# Shaping an antibody against the histidine kinase SypF

A phenylalanine is the only aromatic residue in this largely helical site on SypF, a signal transduction histidine kinase from Vibrio ishigakensis. All structures and binding effects here are computed, not measured, and reflect how a structure prediction model judges the interface.

Target: MIKHRLMNMIQQDEPPKDSSSESNKERAHMSDSLIDTQVLDQMVADTSAEVLPMLIDAFLEESATRMSEIESALTTQDVKLLEFESHTLGSTALAMGARSLGNLSRAVEAHCINGQLEQAFSKGANLPPLLIQTRDALEEHKNSL

Starting antibody Fv: VH: QVQLVQSGAEVKKPGSSVKVSCKASGGTDDDNNFSWVRQAPGQGLEWMGWINAEYGFANYAQKFQGRVIITADESSNTAYMELNSLKSEDTAVYYCAKIRIFGEYDGGNTIVVVLDIWGQGTMVTVSS VL: DIVLTQTPLSLPVSLGDQASISCRSSQSLLQSNGNNYFHWYLQKPGQSPKLLIYKVSNRASGVPDRFSGSGSGTDFTLKISRVEAEDLGVYFCSQITLTHTSTFGAGTKLELK

Predicted complex (target, then binder):
């Protein structure tokens, strides 16, 4: 299962915490850097250059389902579906170095768990368009290999 | 309560860029969603895009994709709109507005989304 | 993309007249939860737009009861039962989705004959 392979990678490695030591002003530019290529470079170093395109393709296929389900959750205001899908997307996004998408997905999930409906749907509205941009960035990265 | 104050009017030459600021003050920061809308002289309102200032993510209207950059600084509660490769057709008043999201009190758990609070507008004139 | 078409584009009136403004959407705005996320704004001369009616028929704070909105799906109407001088300006219909994308109609100028 594509989702299962991505989840196994996440559970063995936490994102490096030293990347969070950047200045606060640098964090305000998250829209300029959708993919942390250091995460992708480490994946290649730990495996091989040939594995990365396969993982990107797996993410592209898996996230299409996530996007459809998130859009459904938003339009029907289904907080349990939004919680489940944002949890899943968050884990897979962080494994691929998509920090903006992953952090947003985690925030949406947290709002769902805490019953904060207005915040959940407010931030959740960002997920589909950010996912589209993230998919485009990963595809562009794959094509440059 | 919440007020949006935009930067002052600008006169620009074709081919240049403009960056308009929009600072929110006087309210809570629970909802950091800003929208940008422009209005050419004697014309209607044209939506350009929106941003969540907390996460720095922007979404753009298709017409402006590739020419507009919307950013935000959460620490100063300020959103920015930069429009590149200006043409005379870009002469307009540029508005920021807060996207307000609230639950309706009627037992239906309905989320309502509106552009509730608008800035004063920033006139941008593009002329040779 | 959703297109909102307002008619008329100009509506000359005398004070005290009833006024009616129509807005038609290229796609149904009726959501599965039964709501239409469709709104009306008024822009008075020299001012920013202000929210007038939200979610088809709910008057924003401070809006007099002579304003009423109706409709569903693709067809929406704003009525003013008795036009006053302060009602003059440009009326815009709008939709905004739960993913925050927005569309505006071209506007209807309510002006004195």
């Amino acid at each position: 299962m594509i989702k299962h392979r991505l989840m196994n990678m996440i559970q063995q490695d936490e994102p490096p915490k030293d990347s969070s030591s950047e200045s606060n002003k640098e964090r305000a530019h998250m829209s300029d850097s959708l993919i942390d290529t250091q995460v992708l470079d480490q994946m290649v170093a730990d495996t091989s250059a040939e594995v990365l395109p396969m993982l990107i393709d797996a993410f592209l296929e898996e996230s299409a389902t996530r996007m459809s389900e998130i859009e459904s959750a938003l339009t029907t205001q289904d907080v349990k579906l939004l919680e489940f899908e944002s949890h899943t997307l968050g884990s897979t996004a962080l494994a691929m170095g998509a920090r903006s998408l992953g952090n947003l997905s985690r925030a949406v999930e947290a709002h769902c768990i805490n019953g904060q409906l207005e915040q959940a749907f407010s931030k959740g509205a960002n997920l589909p368009p950010l996912l589209i941009q993230t998919r485009d960035a990963l595809e562009e990265h794959k094509n440059s290999l | 309560q919440v007020q949006l104050v935009q930067s002052g009017a600008e006169v620009k030459k074709p081919g240049s860029s403009v960056k308009v600021s929009c600072k929110a003050s006087g309210g809570t920061d629970d909802d950091n969603n800003f929208s940008w809308v422009r209005q050419a002289p004697g014309q209607g309102l044209e939506w350009m895009g929106w941003i969540n200032a907390e996460y720095g993510f922007a979404n753009y209207a298709q017409k402006f994709q590739g020419r507009v950059i919307i950013t935000a600084d959460e620490s100063s509660n300020t959103a920015y709109m930069e429009l590149n490769s200006l043409k005379s057709e870009d002469t307009a008043v540029y508005y920021c507005a807060k996207i307000r999201i609230f639950g309706e009190y009627d037992g239906g758990n309905t989320i309502v989304v509106v552009l509730d609070i608008w800035g004063q507008g920033t006139m941008v004139t593009v002329s040779s | 993309d959703i297109v909102l078409t307002q008619t008329p584009l100009s509506l000359p009136v005398s004070l005290g007249d009833q006024a009616s403004i129509s807005c038609r959407s290229s796609q149904s705005l009726l959501q599965s939860n039964g709501n239409n996320y469709f709104h009306w704004y008024l822009q008075k001369p020299g001012q920013s737009p202000k929210l007038l009616i939200y979610k088809v028929s709910n008057r924003a704070s401070g809006v007099p009861d002579r304003f009423s909105g109706s409709g569903s799906g693709t067809d929406f109407t704003l009525k003013i039962s008795r036009v006053e001088a302060e009602d003059l300006g440009v009326y815009f219909c709008s939709q905004i989705t739960l993913t925050h994308t927005s569309t505006f109609g071209a506007g209807t100028k309510l002006e004195l004959k």

Numbering is sequential along each chain. Antibody residues are labelled heavy or light; all others belong to the target. Initially, heavy Ile111 in CDR-H3 rests against that phenylalanine, Phe121, while CDR-H2 covers Leu104, Asn126 and Pro129. Each round modifies the incumbent, the best design so far.

## Round 1

Changing heavy Val113 to Leu makes predicted binding much stronger, and this design becomes the incumbent. Neither side chain touches the target steadily, so the effect may come from reshaping CDR-H3. The antibody shifts: heavy Phe102 meets Glu118 and Phe121, and heavy Trp50 reaches Pro129, while heavy Ile111 leaves Gln77.

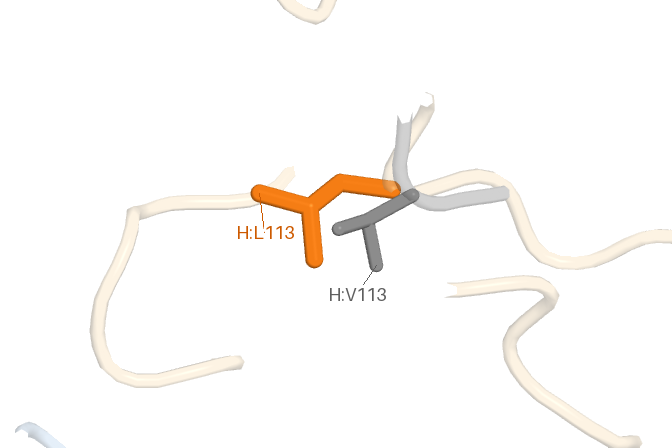
Heavy Val113 (gray) to Leu (orange), overlaid in the new pose, with no target residue (blue elsewhere) close enough to draw. Here and below, any dashes link polar atoms that lie close in one sampled model; the discussion ignores those that don't recur across predictions.

## Round 2

The replacements are heavy Glu54 to Gln, Tyr55 to Phe and Phe57 to Ser, with light Leu98 to Lys. Predicted binding is much weaker. In a different pose, heavy 54 trades its salt bridge to Lys123 for a hydrogen bond. Heavy Ser57 lacks the ring that covered Pro129 and Leu130, and light Lys98 only grazes Thr75. Any of these losses could contribute.

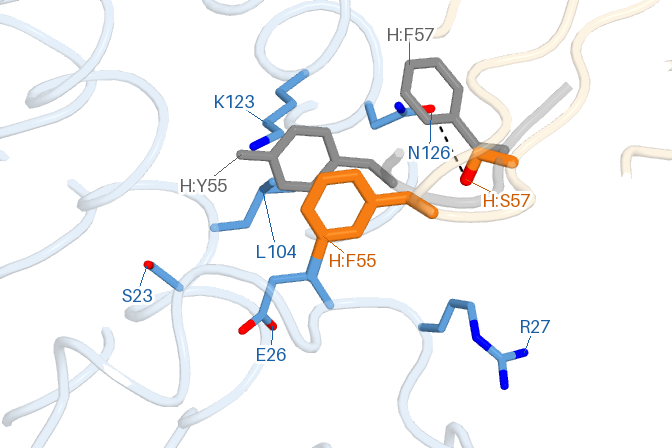
Heavy Tyr55 to Phe and Phe57 to Ser, overlaid in the new pose near Leu104, Lys123 and Asn126.

## Round 3

With heavy Gly56 to Ile and light Gln31 to Asp, predicted binding is stronger, and both carry forward. The isoleucine gives CDR-H2 a hydrophobic contact with Met30, while the aspartate in CDR-L1 settles against Thr75. Heavy Tyr55 also gains a backbone hydrogen bond to Ser100. The credit cannot be divided between the replacements.

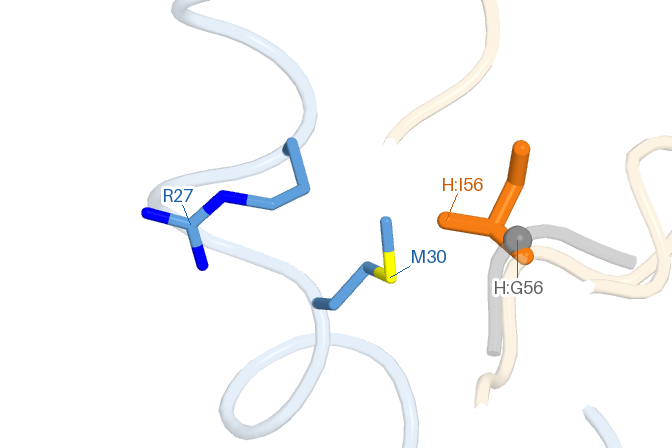
Heavy Gly56 to Ile, beside Arg27 and Met30.

## Round 4

Heavy Phe57 to Thr and light Leu98 to Tyr together give much weaker predicted binding. The antibody cannot be placed reliably, so its new contacts are unknown. In the incumbent, the phenylalanine covers Pro129 and Leu130, and the CDR-L3 leucine lies against Glu71 and Thr75.

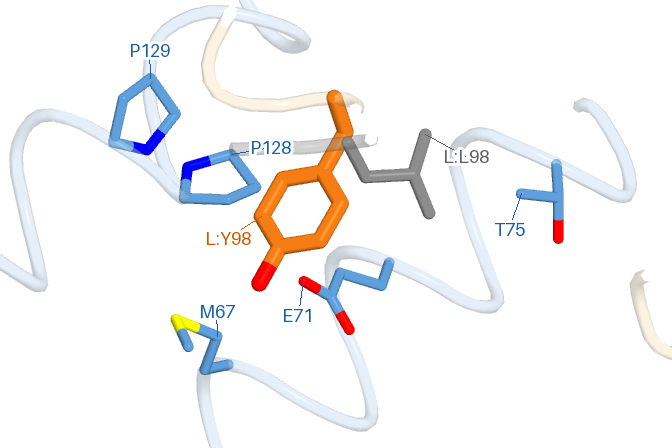
Light Leu98 to Tyr, laid onto the incumbent's pose near Glu71, Thr75 and Pro128.

## Round 5

Heavy Ala58 to Val joins light Asp31 to Glu, Leu98 to Tyr and Thr99 to Asp. The result is much weaker predicted binding. The pose shifts, and although heavy Val58 reaches Met30, light 31 and Ser32 lose contacts with Thr75. Light Asp99 keeps Pro129 but loses Pro128 and Ile132, a nonpolar patch that probably suits a charge poorly.

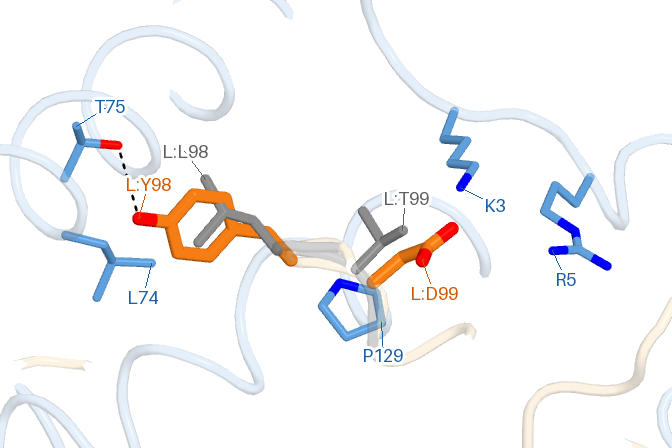
Light Leu98 to Tyr and Thr99 to Asp, overlaid in the new pose near Leu74, Thr75 and Pro129.

## Round 6

This round combines heavy Asn52 to Asp, Phe57 to Met and Thr110 to Ile with light Tyr37 to Phe. Predicted binding is far weaker, with no trustworthy pose to explain it. In the incumbent, heavy Asn52 hydrogen-bonds to Asn126 and heavy Thr110 to Gln77; the replacements remove a side-chain donor from each.

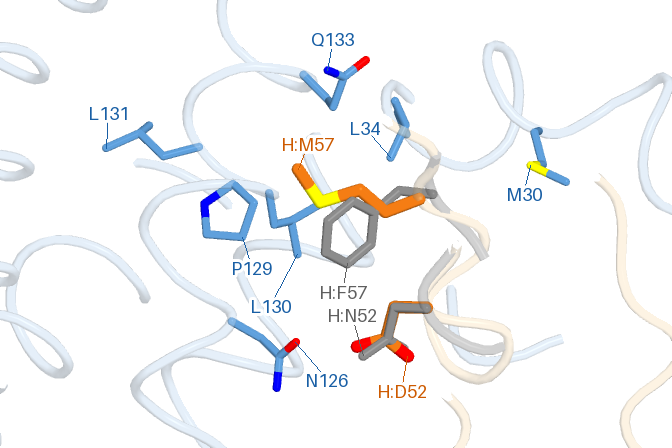
Heavy Asn52 to Asp and Phe57 to Met, laid onto the incumbent's pose near Asn126, Pro129 and Leu130.

## Round 7

Heavy Tyr55 to Thr, Ile56 to Arg and Phe57 to Met, plus light Asp31 to Phe, leave predicted binding about the same, so the incumbent stays. In a different pose, heavy 56 loses Met30, and heavy Thr55 leaves Leu104 to hydrogen-bond with Asn126. Heavy Met57 still covers Pro129 and Leu130, suggesting that this patch can accept a hydrophobic group without a ring.

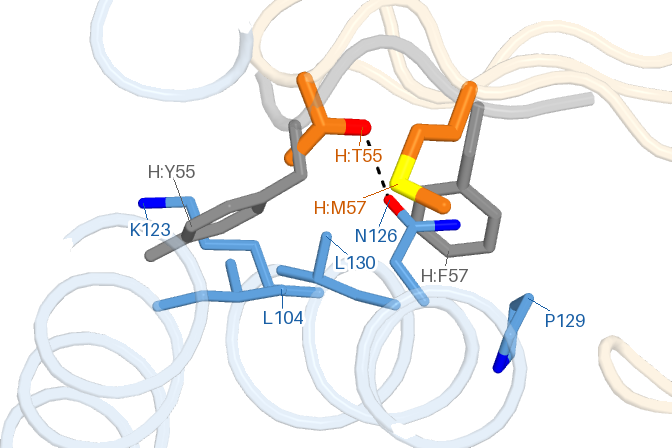
Heavy Tyr55 to Thr and Phe57 to Met, overlaid in the new pose near Leu104, Asn126, Pro129 and Leu130.

## Round 8

Heavy Ala58 to Ser, Phe102 to Leu and Thr110 to Arg come with light Asn33 to Gly. Predicted binding is stronger, and all four enter the incumbent. Heavy 102 keeps Glu118 but exchanges Phe121 for Ser122. Heavy 110 and light 33 give up hydrogen bonds, yet heavy Asn109 gains one to Glu118 and heavy Ile111 reaches Leu74. The benefit may therefore lie in how CDR-H3 settles as a whole.

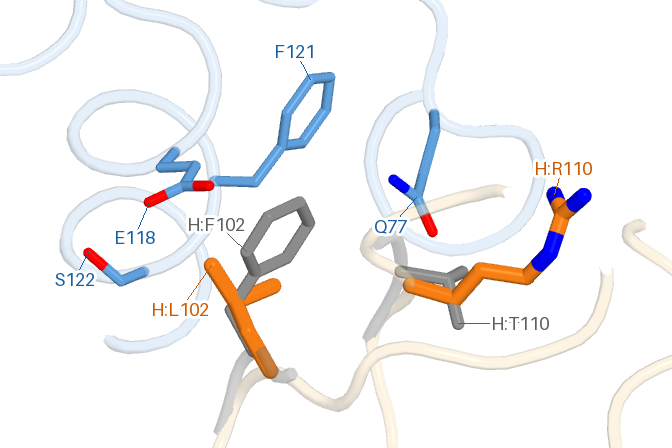
Heavy Phe102 to Leu and Thr110 to Arg, with Gln77, Glu118, Phe121 and Ser122.

## Round 9

With heavy Ile56 to Val and Leu102 to Phe, and light Gly33 to Leu and Asn35 to Ser, predicted binding becomes much weaker. The ring regains Phe121 and light Leu33 rests on Thr75 and Thr76. However, light 35 loses its hydrogen bond to the Thr75 backbone, and heavy Ile111 loses the backbone bond to Gln77 that it makes in this incumbent. The added packing apparently does not compensate.

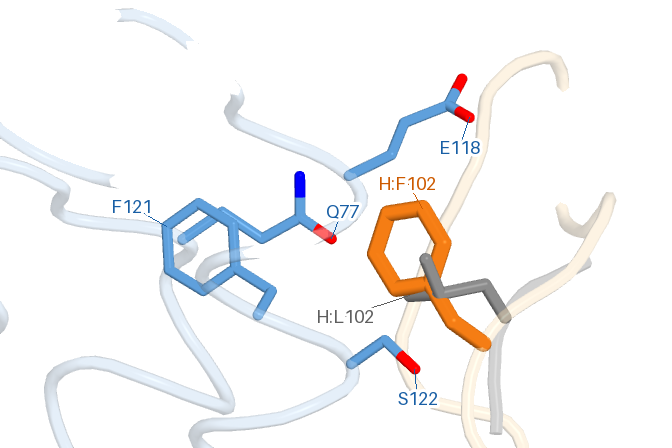
Heavy Leu102 to Phe, with Gln77, Glu118, Phe121 and Ser122.

## Round 10

Heavy Arg110 to Pro, alone, makes predicted binding much weaker. Proline contacts Gln77 more closely than arginine does, but its neighbours lose hydrogen bonds: heavy Asn109 to Glu118 and heavy Ile111 to Gln77. Its constrained backbone probably distorts the loop.

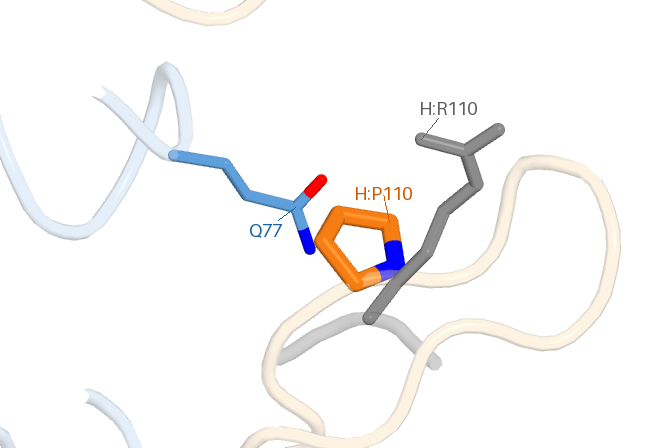
Heavy Arg110 to Pro, beside Gln77.

## Round 11

Heavy Asn52 to Leu, Ile56 to Leu and Ser58 to Thr accompany light Tyr37 to Asn. Predicted binding is far weaker. The antibody sits differently, with heavy Leu56 against Asn103 and Leu104 and heavy Thr58 against Met30. Heavy 52 loses its hydrogen bond to Asn126, which a leucine side chain cannot make, and this may contribute.

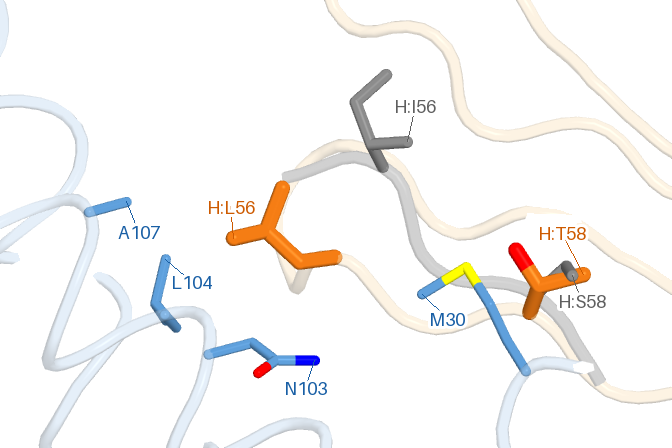
Heavy Ile56 to Leu and Ser58 to Thr, overlaid in the new pose near Met30, Asn103 and Leu104.

## Round 12

Heavy Phe57 to Tyr and Arg110 to Lys, with light Asn35 to Asp and Thr99 to Ser, yield weaker predicted binding. The tyrosine keeps the old packing and adds hydrogen bonds to Asn126. Light Asp35, however, loses the bond to the Thr75 backbone, plausibly because a carboxylate cannot donate one. Light Ser99, a methyl group smaller, only brushes Pro129 and Ile132.

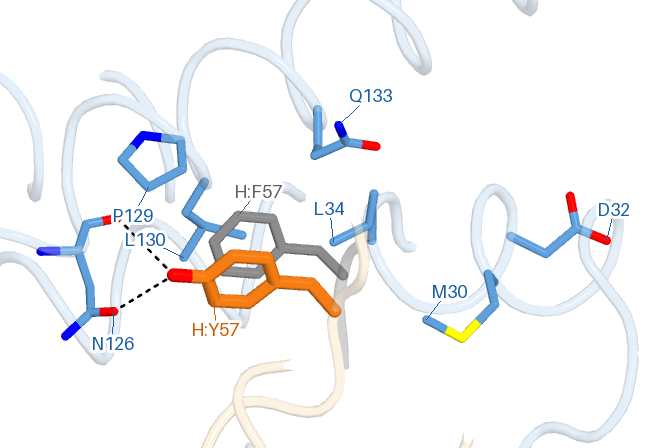
Heavy Phe57 to Tyr, near Asn126, Pro129 and Leu130.

## Round 13

After heavy Asn109 to Phe, predicted binding is essentially unchanged, and the asparagine stays. The ring lies against Gln77, Leu117, Glu118 and Phe121, but the hydrogen bond to Glu118 disappears, and heavy Ile111 loses its Gln77 bond and Phe121 contact. Gains and losses seem to cancel.

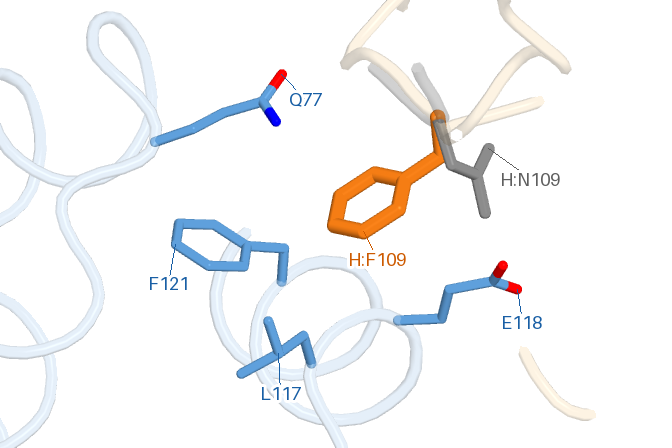
Heavy Asn109 to Phe, with Gln77, Leu117, Glu118 and Phe121.

## Round 14

The replacements are heavy Ile56 to Phe and Ile101 to Lys, and light Ser32 to Glu and Asn35 to Tyr. Predicted binding comes out weaker. Heavy Phe56 meets Arg27, and heavy Lys101 leaves Ser122 and bonds to Asn126. Both light positions lose their hydrogen bonds to Thr75, which may outweigh a new one from light Glu32 to Ser72.

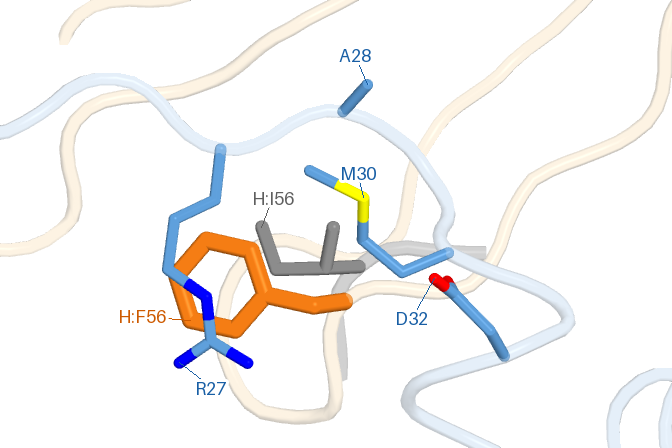
Heavy Ile56 to Phe, near Arg27, Ala28, Met30 and Asp32.

## Round 15

Light Leu98 to Tyr, now by itself, gives much weaker predicted binding. The larger side chain keeps Thr75 but leaves Glu71 for Leu74 and Pro128, while heavy Asn109 loses its bonds to Gln77 and Glu118. The bulk may unseat CDR-H3, and could also have contributed in rounds 4 and 5.

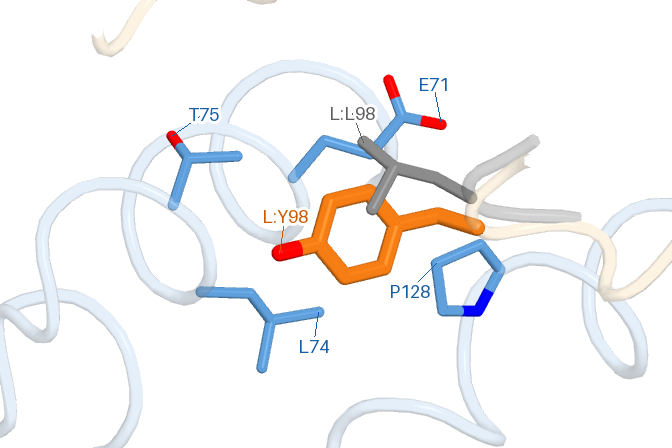
Light Leu98 to Tyr, with Glu71, Leu74, Thr75 and Pro128.

## Round 16

Heavy Ile56 to Arg and Leu102 to Phe are paired with light Gly33 to Asn and His100 to Pro. Predicted binding is much weaker, and no dependable pose emerges. In the incumbent, light His100 bonds to the Ala125 backbone and touches Asn126 and Pro129. Proline cannot donate that bond, though its share of the outcome is unknown.

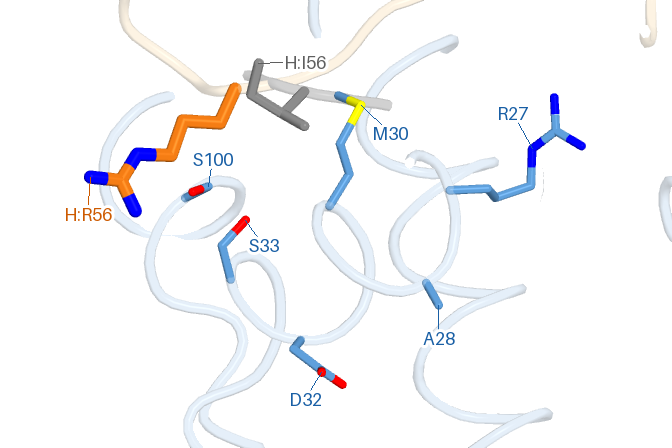
Heavy Ile56 to Arg, laid onto the incumbent's pose near Arg27, Met30 and Asp32.

## What the target asks of a binder

The round 8 design is best overall, with a confidently modelled interface and much stronger predicted binding than the start. It carries heavy Ile56, Ser58, Leu102, Arg110 and Leu113, and light Asp31 and Gly33.

Final design: VH: QVQLVQSGAEVKKPGSSVKVSCKASGGTDDDNNFSWVRQAPGQGLEWMGWINAEYIFSNYAQKFQGRVIITADESSNTAYMELNSLKSEDTAVYYCAKIRILGEYDGGNRIVLVLDIWGQGTMVTVSS VL: DIVLTQTPLSLPVSLGDQASISCRSSQSLLDSGGNNYFHWYLQKPGQSPKLLIYKVSNRASGVPDRFSGSGSGTDFTLKISRVEAEDLGVYFCSQITLTHTSTFGAGTKLELK

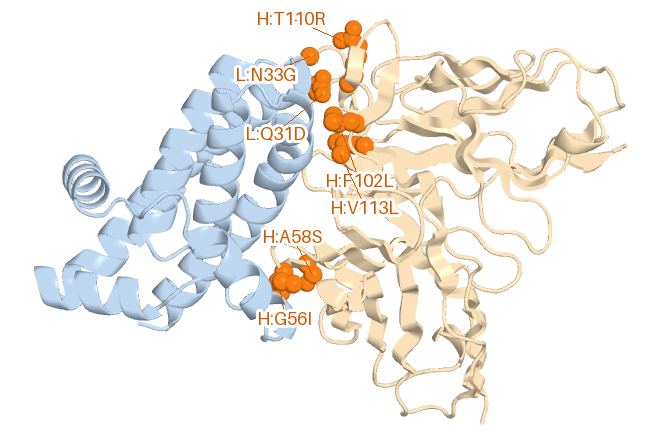
The final complex, with the target pale blue, the antibody pale orange and side chains that differ from the start as orange spheres.

The predictions favor nonpolar cover from Pro128 to Ile132, supplied by heavy Trp50, a sizeable hydrophobic side chain at heavy 57, and light Thr99. Around Glu118, Phe121 and Ser122, they favor a design with aliphatic side chains at heavy 101, 102 and 111, backed by leucine at heavy 113, the only replacement to help in isolation.

They also favor keeping polar partners: heavy Asn52 for Asn126, heavy Glu54 for Lys123, light His100 for the Ala125 backbone, and light Ser32 and Asn35 for Thr75. These preferences are tentative because they come from combined replacements. Heavy 109 accepts either an amide or an aromatic ring. The clearest things to avoid are proline at heavy 110 and tyrosine in place of light Leu98: each makes new local contacts, yet costs hydrogen bonds elsewhere and leaves predicted binding much weaker.